# Designing a nanobody against a DUF433 protein

The target is a bacterial DUF433 domain-containing protein: MGMSFEKGPLMLELDRITQQPEVMGGKACIRGMRVTVSTVVGQIGAGYTVDEVLADYPYLEREDIMQALRYAAWRAEEREVQLAGGT

The starting nanobody, numbered sequentially along its chain: QWQLVESGGGLVQAGGSLRLSCTASGFTFDDYDMGWYRQTAGNEREWVAFITYGGLPFYADSVKGRFTISRDNAKNTVYLQMNSLKPEDTAVYYCAALVYIGDVPEKYWGQGTPVTVSS

This is the structural model for those sequences.
């Protein structure tokens, strides 16, 4: 059963998620952009495919969307998450 | 009121260069991510380049190595330096700002500046 429920190494792989207090009211964003995780996740939740989101936000990459979804999953457990920051 | 005004378009020979400018007014320019798009008749707008509020640039594959986006926050202006132009680059070029109205993201567009690259 091992280490599958320890979230440290998986959360260190969220290198596309940035969060700064002065940006978008401190919301989590994508790669230093003013594109929030909630925007990306909200589009998927509204039924848009990944390809449709990339068409609307062509400067994003598929992995940005995957990491936004993984970030949202971690936040849904109501735990504090250490992010890579805007660097 | 928000305004984005593009300039610098025109007719140029293949292999030539142009520098497009987009000047913003009516808001604090420093706070916004900016982009360039282009459109040919009968087609959807195509993304060209994007620059974050902090100056980090991104490019579509079709223009990498030929185009450079930059910004001058003191002049409220974003630039697109276009080198090694090809006839396929012929389009109307639009500047855009990504803006949130509350929690809703929207793009604000300029009126466009036409670019024609002749062979």
């Amino acid at each position: 059963m091992g280490m599958s429920f320890e979230k440290g190494p998986l959360m260190l792989e969220l290198d596309r998620i940035t969060q700064q207090p002065e940006v978008m009211g401190g919301k989590a964003c994508i790669r230093g952009m003013r594109v929030t995780v909630s925007t990306v996740v909200g589009q998927i939740g509204a039924g848009y495919t990944v390809d449709e989101v990339l068409a609307d936000y062509p400067y994003l990459e598929r992995e940005d969307i995957m990491q936004a979804l993984r970030y949202a999953a971690w936040r849904a457990e109501e735990r504090e998450v250490q992010l890579a920051g805007g660097t | 009121q928000w305004q984005l005004v593009e300039s610098g378009g025109g007719l140029v020979q293949a292999g030539g260069s142009l520098r497009l400018s987009c000047t913003a007014s009516g808001f604090t320019f420093d706070d916004y991510d900016m982009g360039w798009y282009r459109q040919t008749a009968g087609n959807e707008r195509e993304w060209v380049a994007f620059i974050t509020y902090g100056g980090l640039p991104f490019y579509a594959d079709s223009v990498k190595g030929r185009f450079t986006i930059s910004r001058d926050n003191a002049k409220n202006t974003v630039y697109l330096q276009m080198n090694s132009l090809k006839p396929e680059d012929t389009a109307v070029y639009y500047c855009a700002a990504l803006v949130y109205i509350g929690d809703v993201p929207e793009k604000y567009w300029g009126q466009g500046t036409p670019v024609t690259v002749s062979s």

Every structure and binding outcome here is computed rather than measured.

1. What do the replacements D31N and Y53W do to the starting nanobody? Asp31 in CDR1 makes a backbone hydrogen bond to target Arg34, while Tyr53 in CDR2 rests against target Val23 and Arg34. Result: predicted affinity falls sharply, leaving the starting design as the incumbent. The mutant has no reliable bound structure. Tryptophan may be too bulky here, though either replacement could be responsible.

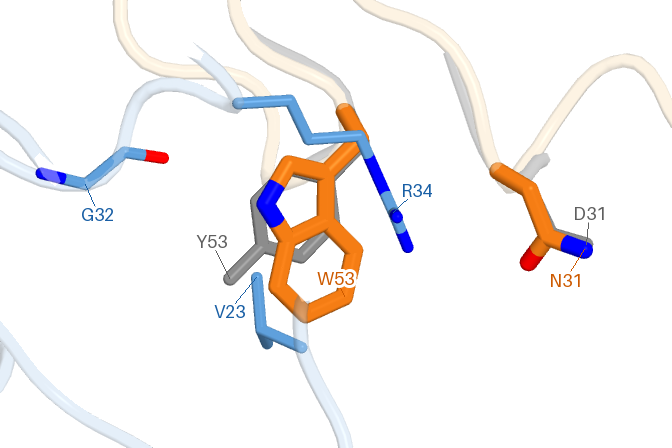
D31N and Y53W are overlaid on the earlier pose near target Val23 and Arg34, with old side chains gray, new ones orange and target residues blue. The close-ups each come from a single predicted structure, whose polar contacts are dashed; a bond that most other predictions lack is treated as absent in the text.

2. How about L98Y and P105R in CDR3? Leu98 only grazes target Val35 and Tyr59, and Pro105 brushes target Thr39 and Tyr57. Result: this is a far better predicted binder and becomes the incumbent. Tyr98 lies against target Tyr59, while Arg105 contacts target Val35 and hydrogen-bonds to Tyr59 and the Arg34 backbone. Together, the longer side chains seem to fill a loose patch, outweighing lost links to target Lys27 and Asp56.

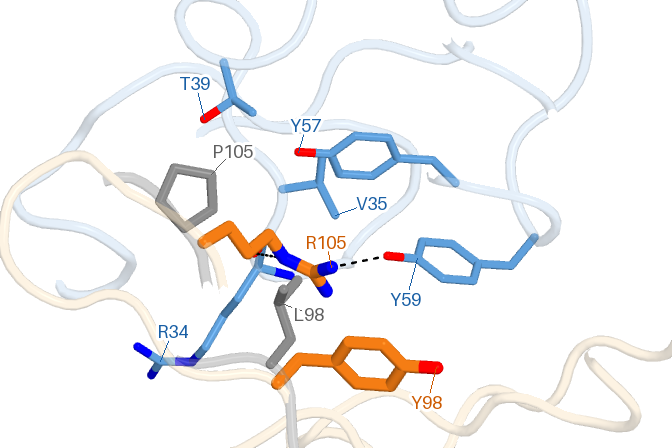
L98Y and P105R are shown with target Arg34, Val35 and Tyr59.

3. What happens with Y53F and R105V? Binder Tyr53 contacts target Val23 and Arg34, and binder Arg105 reaches target Arg34, Val35 and Tyr59. Result: the pair is predicted to weaken binding greatly and is dropped. Phe53 retains only target Arg34, Val105 meets target Tyr57, and binder Tyr100 loses its hydrogen bonds to target Thr36 and Thr39. Losing polar contacts probably costs more than the new packing returns.

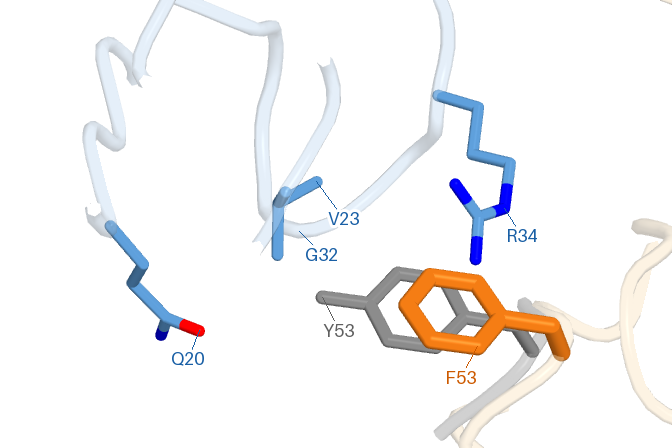
Y53F is shown beside target Val23 and Arg34.

4. What comes of L56W and Y98K? Leu56 in CDR2 skims target Arg31, and binder Tyr98 leans on target Tyr59. Result: the mutant is a much poorer predicted binder, and the incumbent stays. No dependable pose emerges. Trading an aromatic ring for a charge may hurt, but so might the added bulk at 56.

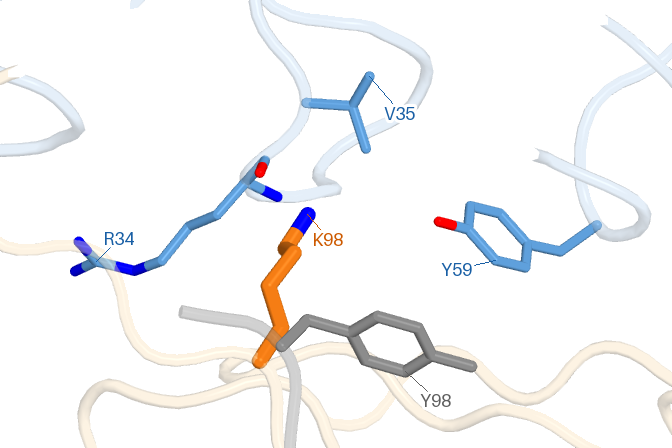
Y98K is overlaid on the earlier pose near target Val35 and Tyr59.

5. How do two tyrosines, D33Y and R105Y, fare? Asp33 in CDR1 touches target Met33 and Arg34, and both it and binder Arg105 hydrogen-bond to the Arg34 backbone. Result: predicted affinity falls steeply, so neither is kept. The mutant cannot be placed with confidence, perhaps because two rings crowd a stretch of backbone that suits polar partners.

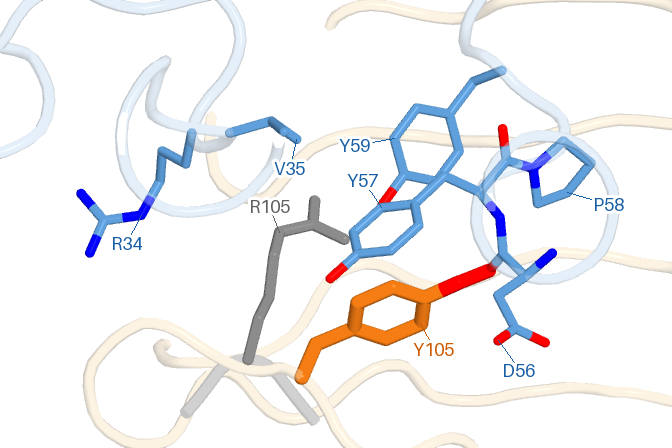
R105Y is shown with target Arg34, Asp56, Tyr57 and Tyr59.

6. What about T52A with Y100K? Thr52 in CDR2 sits against target Met33. Tyr100 in CDR3 contacts target Met24 and hydrogen-bonds to Thr39 and the Thr36 backbone. Result: these replacements are predicted to weaken binding severely and are discarded. The bound arrangement is uncertain, though both plausibly remove useful packing surface.

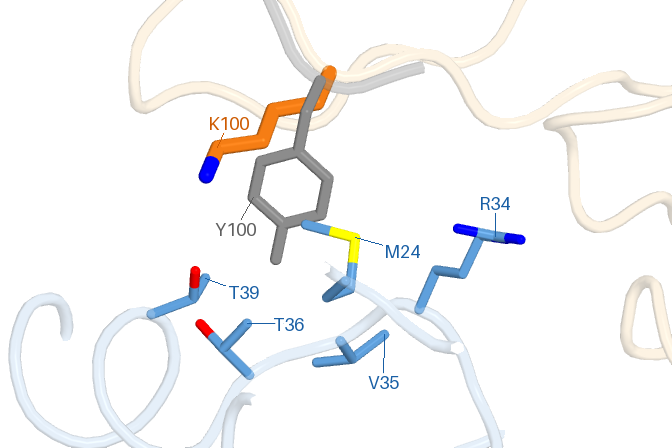
Y100K is shown with target Met24, Thr36 and Thr39.

7. What do F50I and Y53W do in CDR2? Phe50 spans target Met33 and Tyr59, while Tyr53 meets target Val23 and Arg34. Result: the incumbent holds against a far poorer predicted binder. Without a trustworthy pose, one can only suspect that isoleucine covers too little surface or that tryptophan needs too much room.

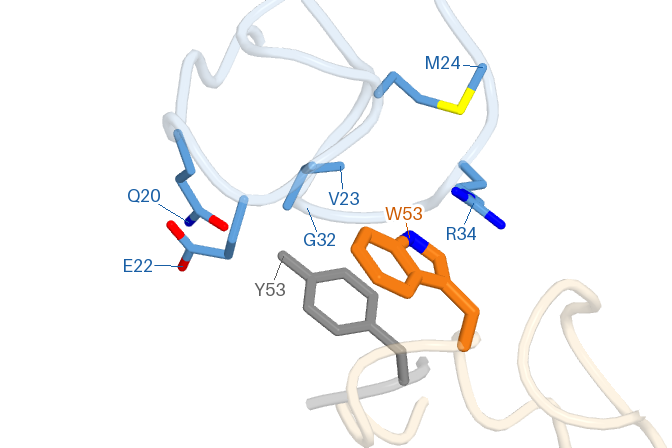
Y53W is shown near target Val23, Met24 and Arg34.

8. Where do D33W and Y98I lead? Binder Asp33 hydrogen-bonds to the target's Arg34 backbone, and binder Tyr98 contacts target Tyr59. Result: predicted affinity falls a long way, and the mutant is set aside. Its contacts cannot be read reliably. An oversized residue at 33 and a missing ring at 98 are both plausible causes.

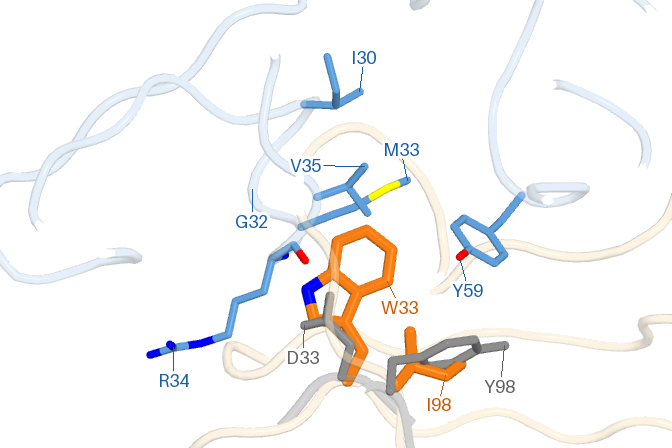
D33W and Y98I are overlaid on the earlier pose near target Met33, Arg34 and Tyr59.

9. How does the interface respond to F50L and T52Y? Binder Phe50 and Thr52 both press against target Met33, and Phe50 also reaches target Tyr59. Result: this is a much poorer predicted binder and is not adopted. No clear binding mode appears, suggesting that the fit around Met33 may not tolerate this redistribution of bulk.

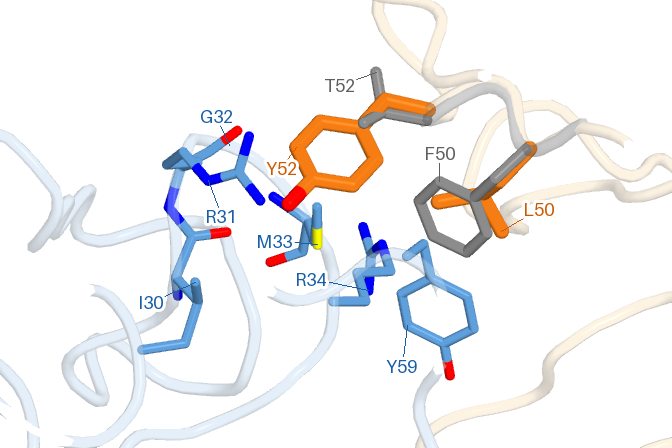
F50L and T52Y are overlaid on the earlier pose near target Met33 and Tyr59.

10. What if D33Y is paired with L56Q? Binder Asp33 lies against target Met33 and Arg34, whereas binder Leu56 hardly reaches target Arg31. Result: the combination is predicted to weaken binding greatly, so the incumbent remains. The pose is unresolved. Suspicion falls on losing the better-connected aspartate, although its effect is not isolated.

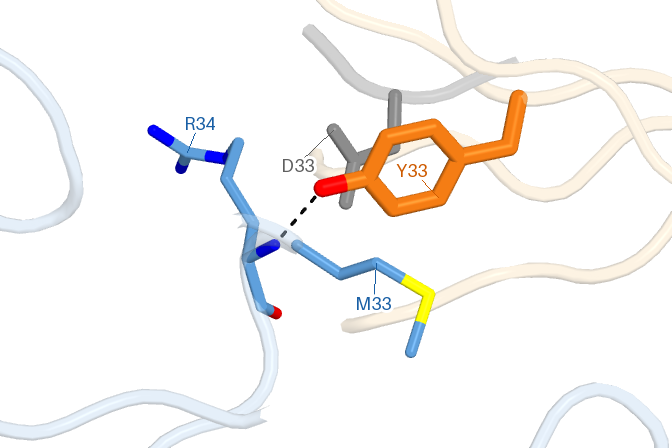
D33Y is shown beside target Met33 and Arg34.

11. What follows from Y32L and Y53S? Tyr32 in CDR1 has no consistent target contact, and binder Tyr53 rests on target Val23 and Arg34. Result: predicted affinity rises, and both replacements carry forward. Leu32 also lacks a steady partner, Ser53 just brushes target Arg34, and framework Tyr37 gains contact with target Pro58. A ring at 53 appears dispensable, but the contacts do not clearly explain the gain.

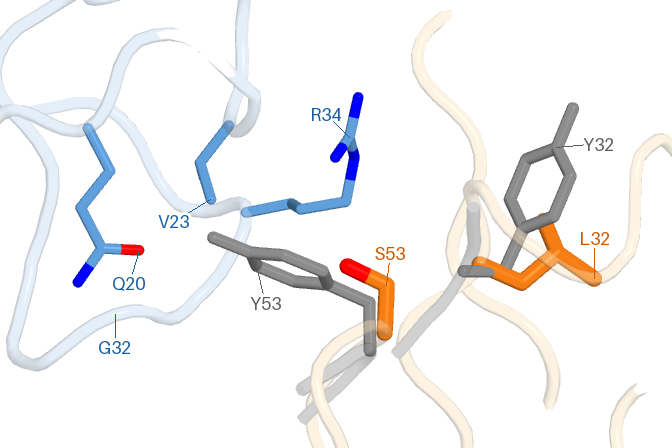
Y32L and Y53S are shown with target Val23 and Arg34.

12. What is the effect of I101R and K107T in CDR3? Ile101 has no regular partner, and Lys107 only grazes target Asp56. Result: predicted affinity is essentially unchanged, and the incumbent stays. Neither new residue engages the target steadily. Shifts elsewhere may cancel out: binder Asp103 regains a salt bridge to target Lys27, for example, while binder Asp33 lets go of target Arg34.

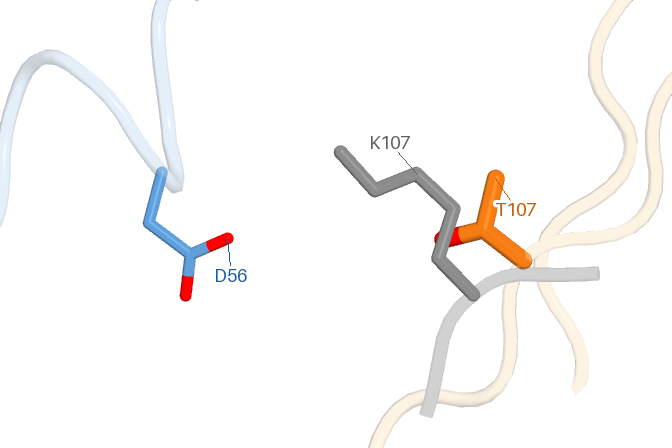
K107T is shown with target Asp56.

13. How do Y98M and R105I compare with the incumbent? Binder Tyr98 contacts target Tyr59. Binder Arg105 lies along target Val35 and Tyr57, hydrogen-bonding to Tyr59 and the Arg34 backbone. Result: the mutant is a far poorer predicted binder and is dropped. Both new residues keep the packing partners, but the hydrogen bonds from 105 vanish, as does binder Tyr100's bond to target Thr36. Hydrophobic contact alone seems insufficient here.

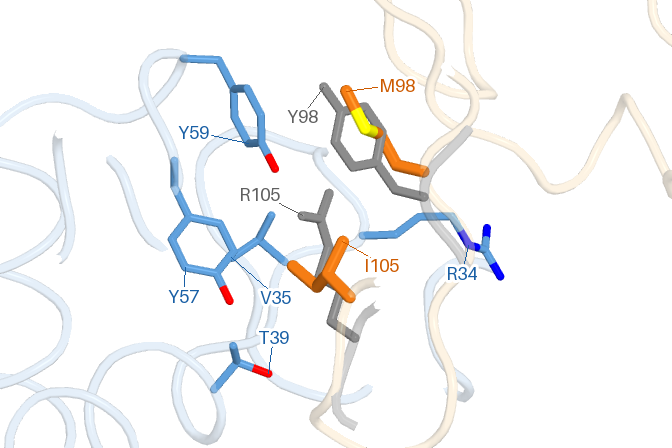
Y98M and R105I are shown with target Val35, Tyr57 and Tyr59.

14. What do D33N and F50M bring? Binder Asp33 hydrogen-bonds to the target's Arg34 backbone, and binder Phe50 bridges target Met33 and Tyr59. Result: predicted affinity falls heavily, and neither is retained. There is no convincing pose to inspect, but the charge at 33, the ring at 50 or both may matter.

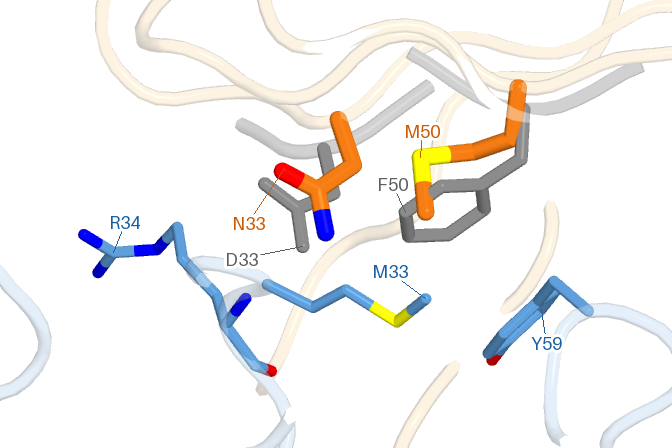
D33N and F50M are shown with target Met33, Arg34 and Tyr59.

15. What happens when K107T comes with V99S? Val99 in CDR3 has no lasting target contact, and binder Lys107 skims target Asp56. Result: the pair is predicted to strengthen binding, making this the incumbent. Neither new residue holds a steady contact, so the benefit is probably indirect. Binder Asp33 trades its hydrogen bond for a salt bridge with target Arg34, binder Asp103 pairs with target Lys27, and binder Tyr100 shifts from target Met24 to Arg34.

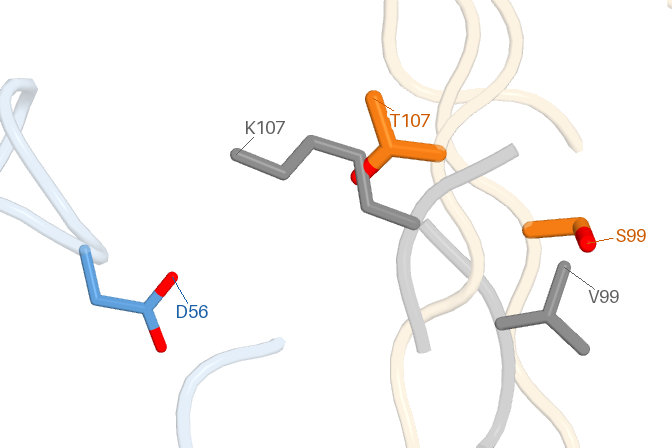
V99S and K107T are shown with target Asp56.

16. What about D33R with L56F? Binder Asp33 now forms a salt bridge with target Arg34, while binder Leu56 lightly touches target Arg31 and Gly32. Result: a much poorer predicted binder leaves the incumbent in place. Its position on the target is uncertain. Repulsion between the two arginines is a likely cause, though Phe56 could contribute.

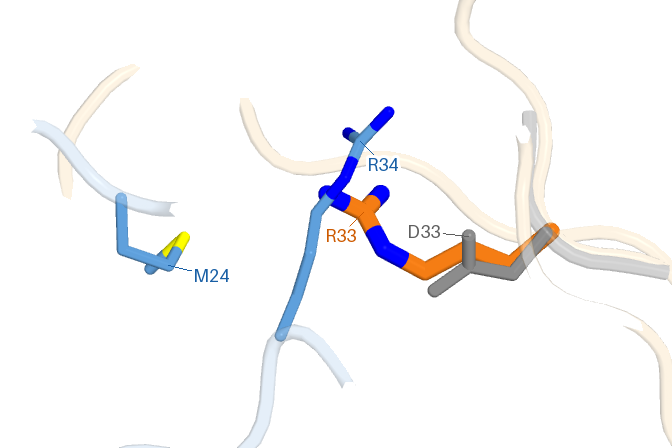
D33R is overlaid on the earlier pose near target Met24 and Arg34.

17. How do F58Y and R105N play out? Phe58 in CDR2 lies against target Arg31 and Met33. Binder Arg105 now forms a salt bridge with target Asp56, contacts Tyr57, and hydrogen-bonds to Tyr59 and the Asp56 backbone. Result: predicted affinity holds about level, and the incumbent is kept. Tyr58 preserves its packing and adds a hydrogen bond to the target's Arg31 backbone, while Asn105 makes only glancing contacts. The new bond may offset the loss, or a small polar residue may simply be tolerated at 105.

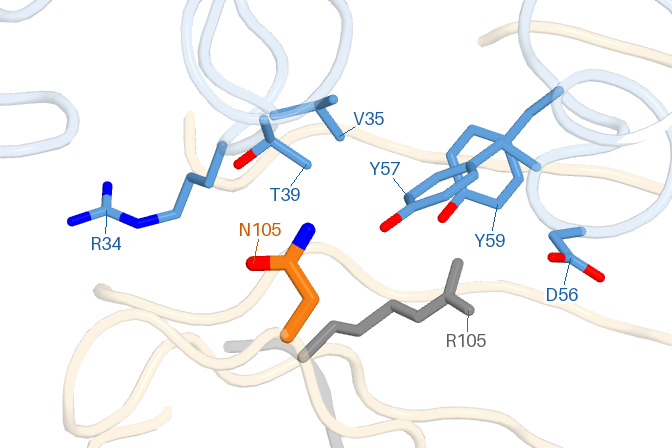
R105N is shown with target Arg34, Asp56, Tyr57 and Tyr59.

The best design overall is mutant 15, a far better predicted binder than the start. It carries Y32L, Y53S, L98Y, V99S, P105R and K107T: QWQLVESGGGLVQAGGSLRLSCTASGFTFDDLDMGWYRQTAGNEREWVAFITSGGLPFYADSVKGRFTISRDNAKNTVYLQMNSLKPEDTAVYYCAAYSYIGDVRETYWGQGTPVTVSS

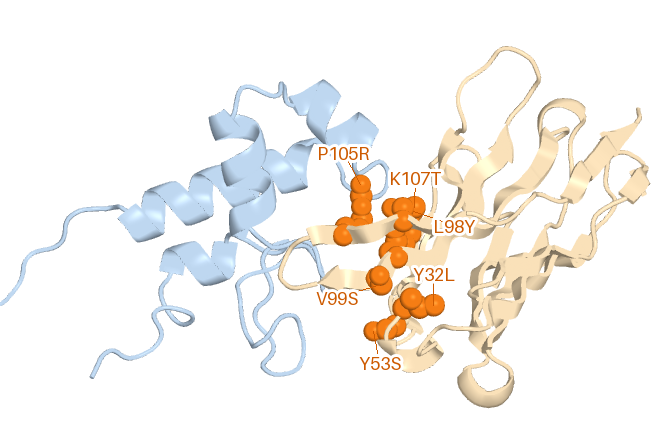
The final complex shows the target in pale blue and the binder in pale orange, with side chains that differ from the start as orange spheres.

What does this target want from a binder? The predictions favor aromatic packing against target Arg31, Met33, Pro58 and Tyr59, supplied by binder Tyr37, Trp47, Phe50, Phe58 and Tyr98, with compact Thr52 alongside. They also favor complementary charges: binder Asp33 with target Arg34, binder Asp103 with target Lys27, and binder Arg105 with target Asp56. Target Arg34 is a hub, also taking hydrogen bonds from binder Asp31 and Ser53 and packing against binder Tyr100.

Because replacements come in pairs, rules for single binder positions remain inferences. The predictions favor keeping aspartate at 33, rings at 50, 98 and 100, a small residue at 53, and arginine at 105, where asparagine is tolerated alongside Tyr58. They argue against bulk or positive charge at 33, tryptophan at 53, and hydrophobic or aromatic side chains at 105.